# Tuning a nanobody against an HPt domain

The target is a histidine-containing phosphotransfer (HPt) domain-containing protein from Tindallia californiensis.

Target sequence: MVMIDIERFMNEAEIDQETARELYGLFLDDLVQQKDSLEKQIRMKDVSEICRTVHSIKGIAGTYYACQLEKKAAFVERVILSRELFPADQCDALLEEIIKTIHDTKMIMER

Starting nanobody, numbered sequentially along the chain: QVQLQESGGGLVQAGGSLRLSCAASGNIDRNALMGWYRQAPGKEREFVAAISLRGSTAYADSVKGRFTISRDNAKNTVYLQMNSLKPEDTAVYYCASNLRHYWGQGTQVTVSS

In silico complex, binder last:
């Protein structure tokens, strides 16, 4: 299963593969920082900040066509907005998807 | 719902410098990847440079070392400093948010020999 649609990213951004690898480096840096922030926010159960971080992850995942990550972040955002509860299980699932996406991004950059 | 306004283009002699600006307004995504593209007459639009919210940058090979992208998040403005300009840099320069999701109207840069 393709976790990141690099062909679509390249076509939509009108760039070659080498430029795309460079841009995925920017994505990787942002994902690592967002993961660290989200982990801290989850420990503090800071639902307001979790929602902001999840929204940001949804946005960058969409920009880079990391489709599963985008879907998972959108789901967590909806749960927070609709239930007004700390969504521990959904946050953990999102962290797992971030880790997978980081791994896949590194593989794209090494090709 | 994002509006982008480019400025700073003009006519310059080869070897000269120009600085382009792109002011963003509207519903701005705080994680927006901002960038510049250009299109010369009869050619396809091409990527020039991009900058993340955190300031990390990427450049097309043809402009590395000559162009510098920067941003001022407080003003929602992105800049492209263009040094050592060549006639081959002649193009309409477009600001883009999330690469190609939102576009400005473009600003003409003409480099004479």
């Amino acid at each position: 299963m393709v976790m990141i649609d690099i062909e679509r990213f390249m076509n939509e951004a009108e760039i070659d593969q080498e430029t795309a690898r460079e841009l995925y480096g920017l994505f990787l840096d942002d994902l690592v920082q967002q993961k660290d922030s989200l982990e801290k926010q989850i420990r503090m159960k800071d639902v307001s900040e979790i929602c902001r971080t999840v929204h940001s992850i949804k946005g960058i995942a969409g920009t880079y066509y990391a489709c599963q990550l985008e879907k998972k972040a959108a789901f967590v955002e909806r749960v927070i907005l609709s239930r007004e509860l700390f969504p521990a299980d959904q946050c953990d699932a999102l962290l797992e998807e971030i880790i997978k996406t980081i791994h896949d991004t590194k593989m794209i950059m090494e090709r | 719902q994002v509006q982008l306004q480019e400025s700073g283009g003009g006519l310059v002699q080869a070897g000269g410098s120009l600085r382009l600006s792109c002011a963003a307004s509207g519903n701005i995504d705080r994680n927006a990847l901002m960038g510049w593209y250009r299109q010369a007459p009869g050619k396809e639009r091409e990527f020039v440079a991009a900058i993340s919210l955190r300031g990390s940058t990427a450049y097309a090979d043809s402009v590395k070392g000559r162009f510098t992208i920067s941003r001022d998040n407080a003003k929602n403005t992105v800049y492209l400093q263009m040094n050592s300009l060549k006639p081959e840099d002649t193009a309409v320069y477009y600001c883009a948010s999330n690469l190609r999701h939102y576009w400005g109207q473009g600003t003409q840069v003409t480099v004479s020999s």

All structures and binding outcomes here come from computer prediction, and none was measured in an assay.

## Mutant 1: Asn31Tyr and Leu33Asp

Predicted affinity following Asn31Tyr and Leu33Asp, both in CDR1, turns out far lower. Asn31 hydrogen-bonds to the target's Ser56 and rests against Ile60, while tyrosine finds no lasting partner. Asp33 gains a hydrogen bond to target Tyr64, but puts a charge where leucine skimmed a nonpolar surface. Either substitution could be responsible, and the starting sequence remains the working design.

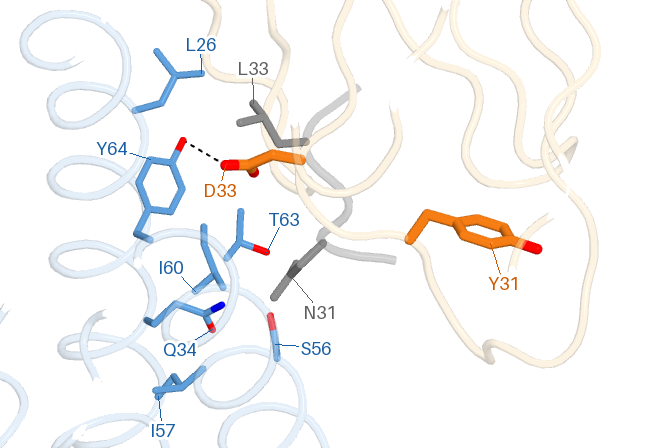
Asn31Tyr and Leu33Asp near target Leu26, Ser56, Ile60 and Tyr64, with old side chains gray, new ones orange and target residues blue. Only one of the repeated predictions is pictured each time, with dashes for its possible hydrogen bonds; the text follows the consensus of the predictions, so the two can differ.

## Mutant 2: Arg30Phe

The Arg30Phe variant is thought to leave the binder about as able to bind as before. Phenylalanine removes a CDR1 positive charge from beside the target's Arg52, but only grazes Gly59 and Thr63. Relieving that repulsion is apparently not enough, and the substitution is not kept.

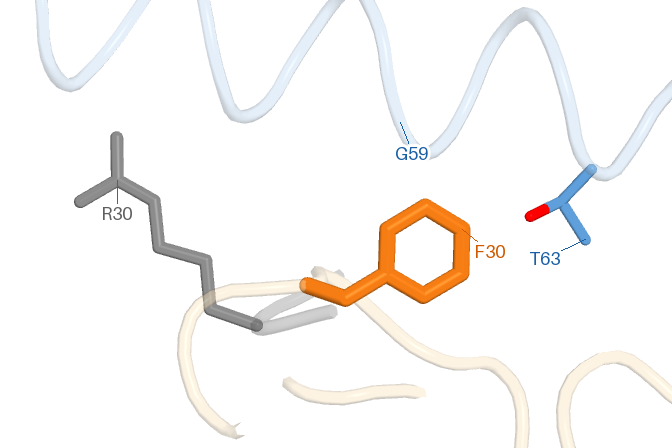
Arg30Phe near target Gly59 and Thr63, with the old binder laid onto the new pose.

## Mutant 3: Leu99Tyr

Carrying Leu99Tyr in CDR3, the binder is expected to attach less firmly. Leucine nestles against the target's Phe9 and Ala13, whereas tyrosine lies against Thr63. The binder shifts, losing Asn31's hydrogen bond and framework Phe47's contact with target Ile15. The ring may be too bulky for this spot, so Leu99 stays.

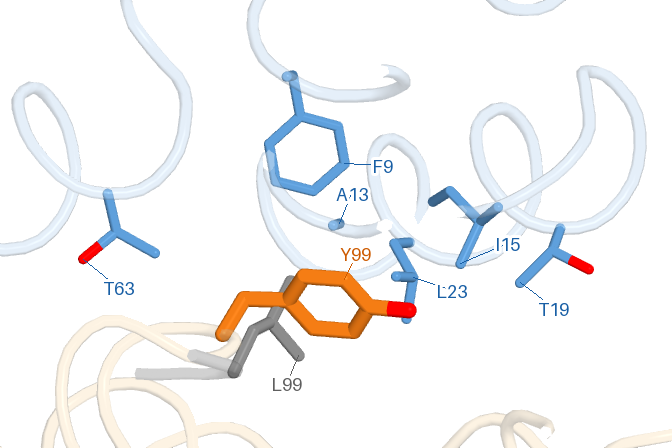
Leu99Tyr with target Phe9, Ala13, Leu23 and Thr63.

## Mutant 4: Leu53Arg

The computed verdict on Leu53Arg is improved binding. This CDR2 leucine has no consistent contact, but arginine forms a salt bridge with the target's Asp30, hydrogen-bonds to Gln33 and leans on Gln34. The binder's neighboring Arg54 switches its salt bridge from target Asp30 to Asp29.

Each of these acids now has its own positive partner, which likely explains the gain. This mutant becomes the working design.

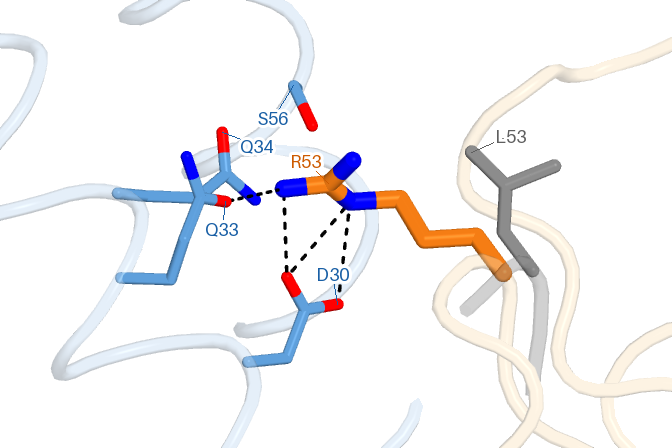
Leu53Arg with target Asp30, Gln33 and Gln34.

## Mutant 5: Arg100Met

Modelled affinity drops with Arg100Met. In the working design, this CDR3 arginine hydrogen-bonds to the target's Tyr65 and to the backbone of Gly62 and Thr63. Methionine's side chain cannot donate such bonds and settles against Ala13 and Glu14 instead. Losing that polar anchor is the probable cost, and Arg100 is retained.

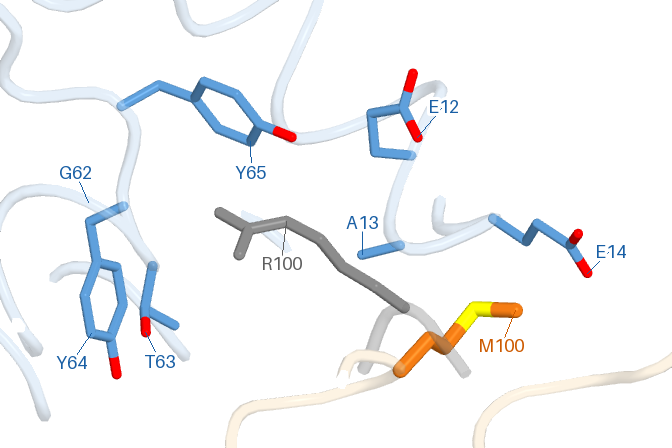
Arg100Met with target Ala13, Glu14, Gly62, Thr63 and Tyr65.

## Mutant 6: Leu99Phe

Leu99Phe is predicted to leave the binder much less able to bind. Leucine now touches the target's Ala13, and phenylalanine adds Phe9 and Leu23, while binder Ala58 loses touch with Leu23. The added contacts don't explain the drop, though the tyrosine result also suggests that an aromatic ring fits poorly here. Leucine stays.

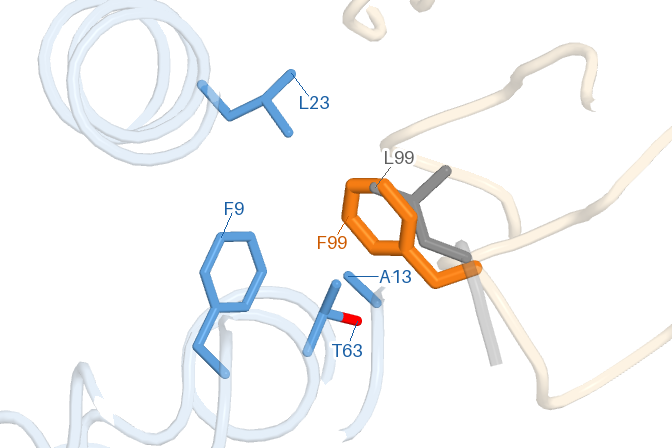
Leu99Phe with target Phe9, Ala13 and Leu23.

## Mutant 7: Asn31Arg and Ala50Val

With Asn31Arg in CDR1 and Ala50Val in CDR2, the binder is expected to hold on far less firmly. Previously, Asn31 hydrogen-bonded to the target's Ser56, and Ala50 lightly brushed Leu23 and Leu26. The mutant has no reliable predicted placement on the target, so there are no new contacts to read. Both side chains grow and either might cause crowding. Neither is kept.

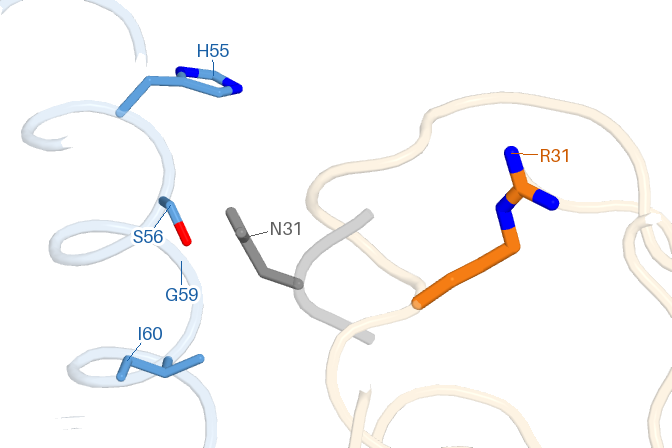
Asn31Arg near target His55, Ser56 and Ile60, with the variant laid onto the earlier design's pose.

## Mutant 8: Ala58Arg

For Ala58Arg, the prediction is sharply reduced binding. This CDR2 alanine sits against the target's Glu22, Leu23 and Leu26, and with arginine the binding arrangement becomes uncertain. Despite the nearby glutamate, a long, charged side chain probably cannot fit against the two leucines. The working design is unchanged.

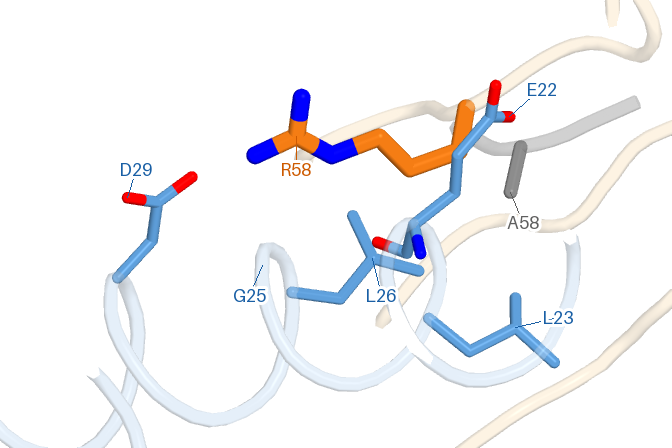
Ala58Arg with target Glu22, Leu23 and Leu26.

## Mutant 9: Asn98Thr

Predicted affinity following Asn98Thr in CDR3 is lower. Threonine still touches the target's Thr63 but lacks asparagine's hydrogen bond to it. Binder Arg100 also gives up its bonds to the backbone of target Gly62 and Thr63, pairing with Glu14 instead. Asn98 may help hold this loop in position, and it stays.

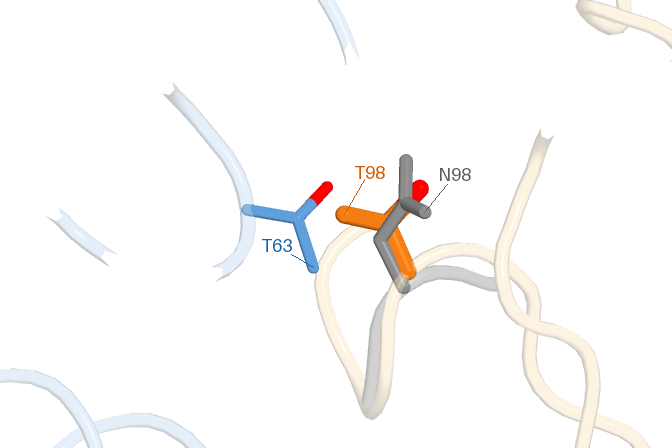
Asn98Thr beside target Thr63.

## Mutant 10: Ser52Asn

The Ser52Asn variant is expected to be better able to bind. This CDR2 serine simply rests on the target's Leu26. Asparagine keeps that contact and adds hydrogen bonds to the Leu26 backbone and to Asp29, while binder Arg53 gains one to target Gln34. The slightly longer amide seems to reach partners that serine cannot, and this becomes the working design.

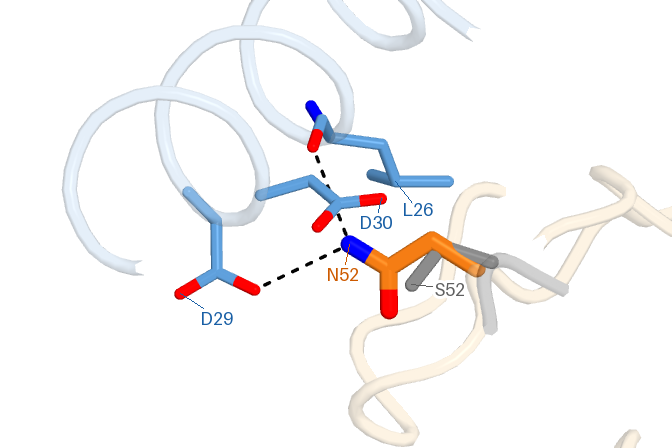
Ser52Asn with target Leu26, Asp29 and Asp30.

## Mutant 11: Leu33Ile

Carrying Leu33Ile, the binder attaches less firmly in the prediction. Leu33 now lies against the target's Thr63 and Tyr64, whereas isoleucine contacts Leu26. The two side chains are the same size and both nonpolar, so shape is the likely issue, with isoleucine branching closer to the backbone. Leucine is retained.

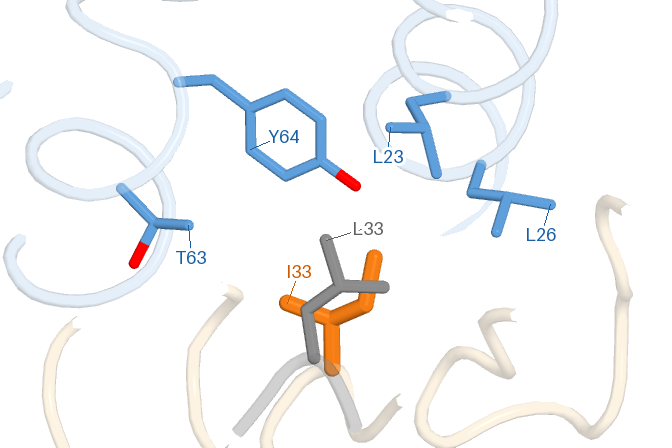
Leu33Ile with target Leu26, Thr63 and Tyr64.

## Mutant 12: Asn52His and Thr57Glu

The modelled verdict on Asn52His with Thr57Glu, both in CDR2, is reduced binding. Histidine reaches the target's Ile60 and Tyr64, hydrogen-bonding to the latter, but gives up asparagine's bonds to Leu26 and Asp29. Binder position 57 only grazes target Leu26 in either form.

Framework Tyr37 and Phe47 also lose packing against target Ala13 and Leu23, respectively. The lost bonds are a plausible cause, though the added negative charge could contribute. Both substitutions are dropped.

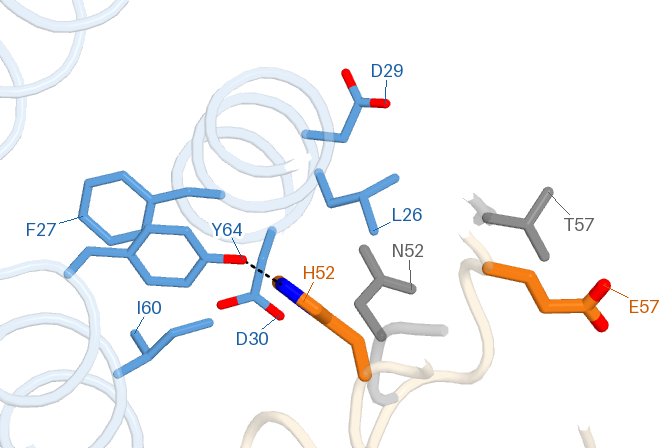
Asn52His and Thr57Glu with target Leu26, Asp29, Ile60 and Tyr64.

## Mutant 13: Ala58Val

Computed affinity after Ala58Val is essentially unchanged. Alanine currently touches the target's Glu22 and Leu26, and valine extends that to Leu23. The site seems to accommodate a small nonpolar addition without rewarding it, so the working design keeps alanine.

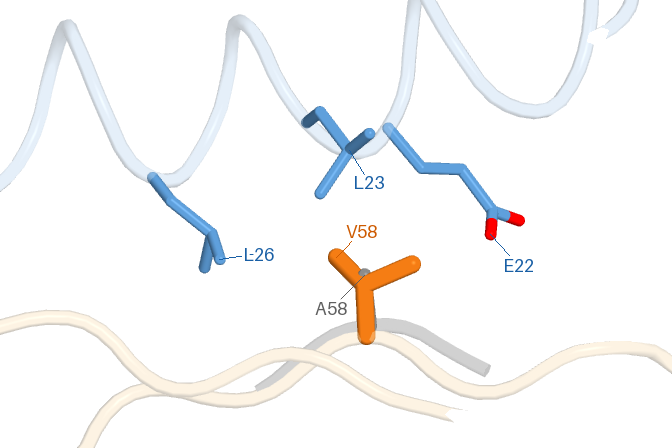
Ala58Val with target Glu22, Leu23 and Leu26.

## Mutant 14: Arg53Asn

Arg53Asn is thought to make the binder less able to bind. Asparagine hydrogen-bonds to the target's Gln33, but loses arginine's salt bridge to Asp30 and its bond to Gln34. Together with the earlier leucine, this suggests that the position needs length and positive charge, beyond mere polarity. Arg53 stays.

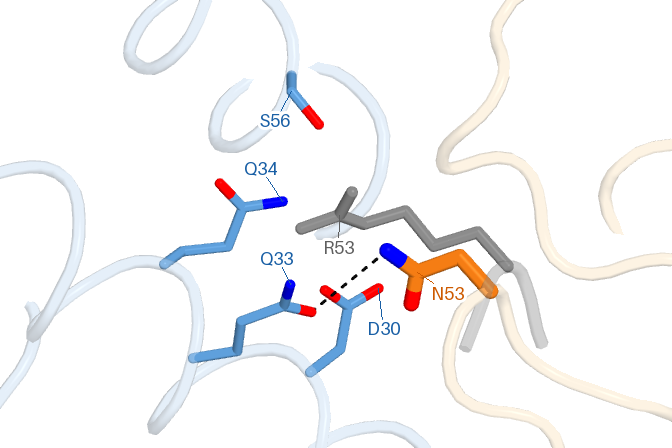
Arg53Asn with target Asp30, Gln33 and Gln34.

## Mutant 15: Ser56Asn

With Ser56Asn in CDR2, the binder is predicted to attach less firmly. Both side chains hydrogen-bond to the target's Asp29, but only serine also tucks against Leu26. Binder Arg53 loses its bond to target Gln34 as well. The smaller residue probably lets the loop sit more snugly, and it is retained.

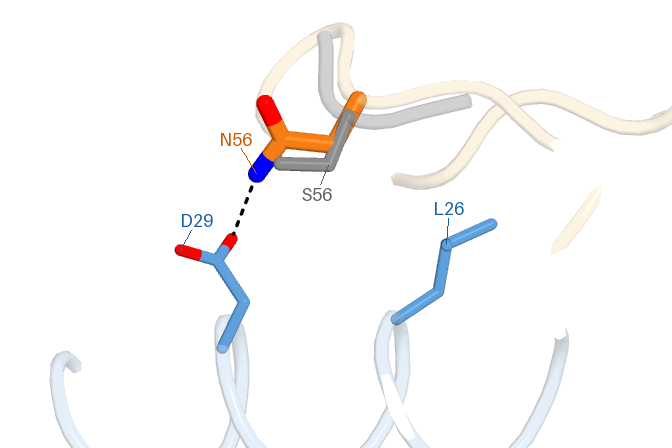
Ser56Asn with target Leu26 and Asp29.

## Mutant 16: Arg54Leu and Ala58Val

The predicted verdict on Arg54Leu with Ala58Val is roughly unchanged binding. Leucine trades arginine's salt bridge to the target's Asp29 and hydrogen bond to Gln33 for packing against Asp30 and Gln33. The binder's Asn52 and Ser56 also lose their bonds to target Asp29, while Val58 again reaches Leu23.

Since valine alone was neutral, Arg54 appears replaceable, although the contacts don't show why these losses cost so little. The pair is not adopted.

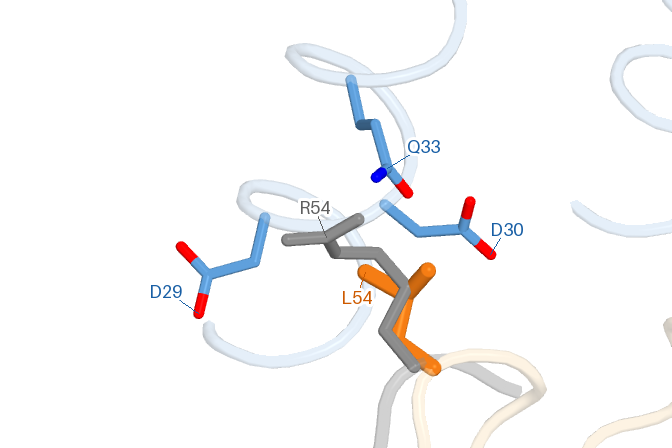
Arg54Leu with target Asp29, Asp30 and Gln33.

## Mutant 17: Arg54Gln and Asn98Asp

Modelled affinity following Arg54Gln and Asn98Asp comes out lower. Glutamine replaces the salt bridge to the target's Asp29 with a hydrogen bond to Asp30, and Asp98 preserves asparagine's bond to Thr63. Binder Asn31 and Arg53 lose their hydrogen bonds to target Ser56 and Gln34, respectively.

Both substitutions make the binder more negative against an acid-rich surface, which may matter, but their effects cannot be separated. Neither is carried forward.

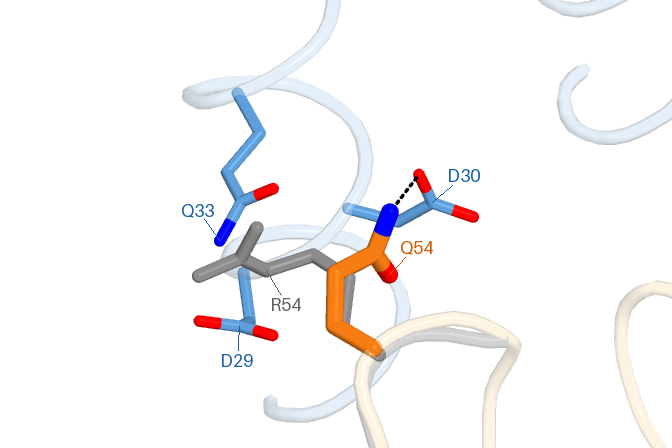
Arg54Gln with target Asp29, Asp30 and Gln33.

## Mutant 18: Arg30Asp and Ala58Val

The variant with Arg30Asp and Ala58Val is expected to bind better. The binder's new Asp30 only brushes target His55, but removes the positive charge near target Arg52. Val58 adds its contact with target Leu23. Binder Arg53 switches its hydrogen bond from target Gln34 to Ser56, which binder Asn31 releases.

Valine alone was neutral, pointing to the aspartate or the combination. Phenylalanine also removed the repulsion, without benefit, so the negative charge itself may help. Both substitutions enter the working design.

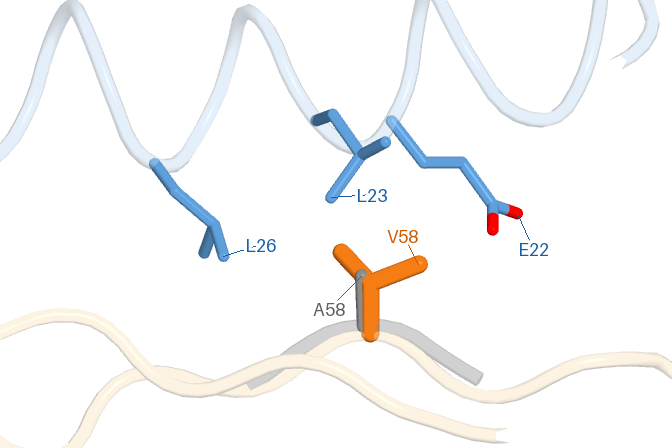
Ala58Val beside target Glu22, Leu23 and Leu26.

## Mutant 19: Leu33Arg and Leu99Glu

Carrying Leu33Arg and Leu99Glu, the binder is predicted to attach far less firmly. Arg33 hydrogen-bonds to the target's Tyr64 and reaches Phe9 and Leu26, but leaves Thr63. Leu99 now packs against target Leu23, whereas glutamate makes only glancing contact there and at Ala13. Both substitutions put charge into largely nonpolar surroundings, a likely penalty that cannot be assigned to either alone. The leucines stay.

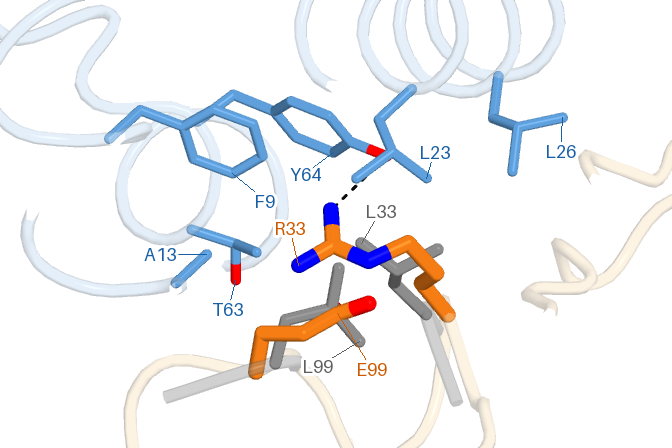
Leu33Arg and Leu99Glu with target Phe9, Ala13, Leu23, Leu26, Thr63 and Tyr64.

## What this target wants from a binder

The best design overall is mutant 18, which carries Arg30Asp, Ser52Asn, Leu53Arg and Ala58Val. It is predicted to bind far better than the starting nanobody, with a confidently modelled interface.

Final sequence: QVQLQESGGGLVQAGGSLRLSCAASGNIDDNALMGWYRQAPGKEREFVAAINRRGSTVYADSVKGRFTISRDNAKNTVYLQMNSLKPEDTAVYYCASNLRHYWGQGTQVTVSS

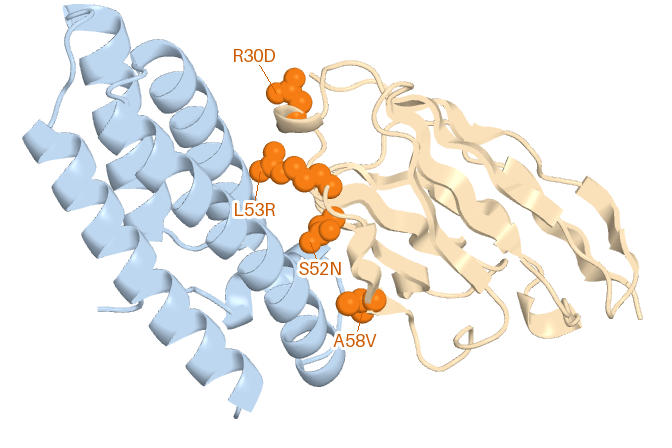
The final complex, with the target pale blue, the binder pale orange and side chains that differ from the start as orange spheres.

The predictions favor a CDR2 that meets the target's Asp29 and Asp30 with positive charge and well-placed hydrogen bonds. That means arginine at binder position 53, asparagine at 52 and a small serine at 56. Arg54 adds a salt bridge but seems less essential. In CDR1, aspartate is favored at position 30, at least alongside Val58.

Against the target's Leu23, Leu26, Thr63 and Tyr64, the predictions favor nonpolar side chains of the right shape: leucine at binder positions 33 and 99, and alanine or valine at 58. In CDR3, they favor Asn98 against target Thr63, and Arg100 bonding to Tyr65 and the Gly62 backbone.

The framework also contributes, though these positions were never varied. Binder Tyr37 bonds to the backbone of target Ala13, and Phe47 covers Ile15, Thr19 and Leu23. Binder Arg45 and Lys64 pair with target Glu14 and Glu22, respectively.

The predictions argue against aromatic rings at binder position 99, a long charged residue at 58, and removing the hydrogen-bonding groups at 98 and 100. Charges at 33 and 99 and large residues at 31 also look risky, though these appeared only in paired substitutions. Extra contacts alone do not reliably raise predicted affinity, so a side chain's fit and chemistry are the better guide.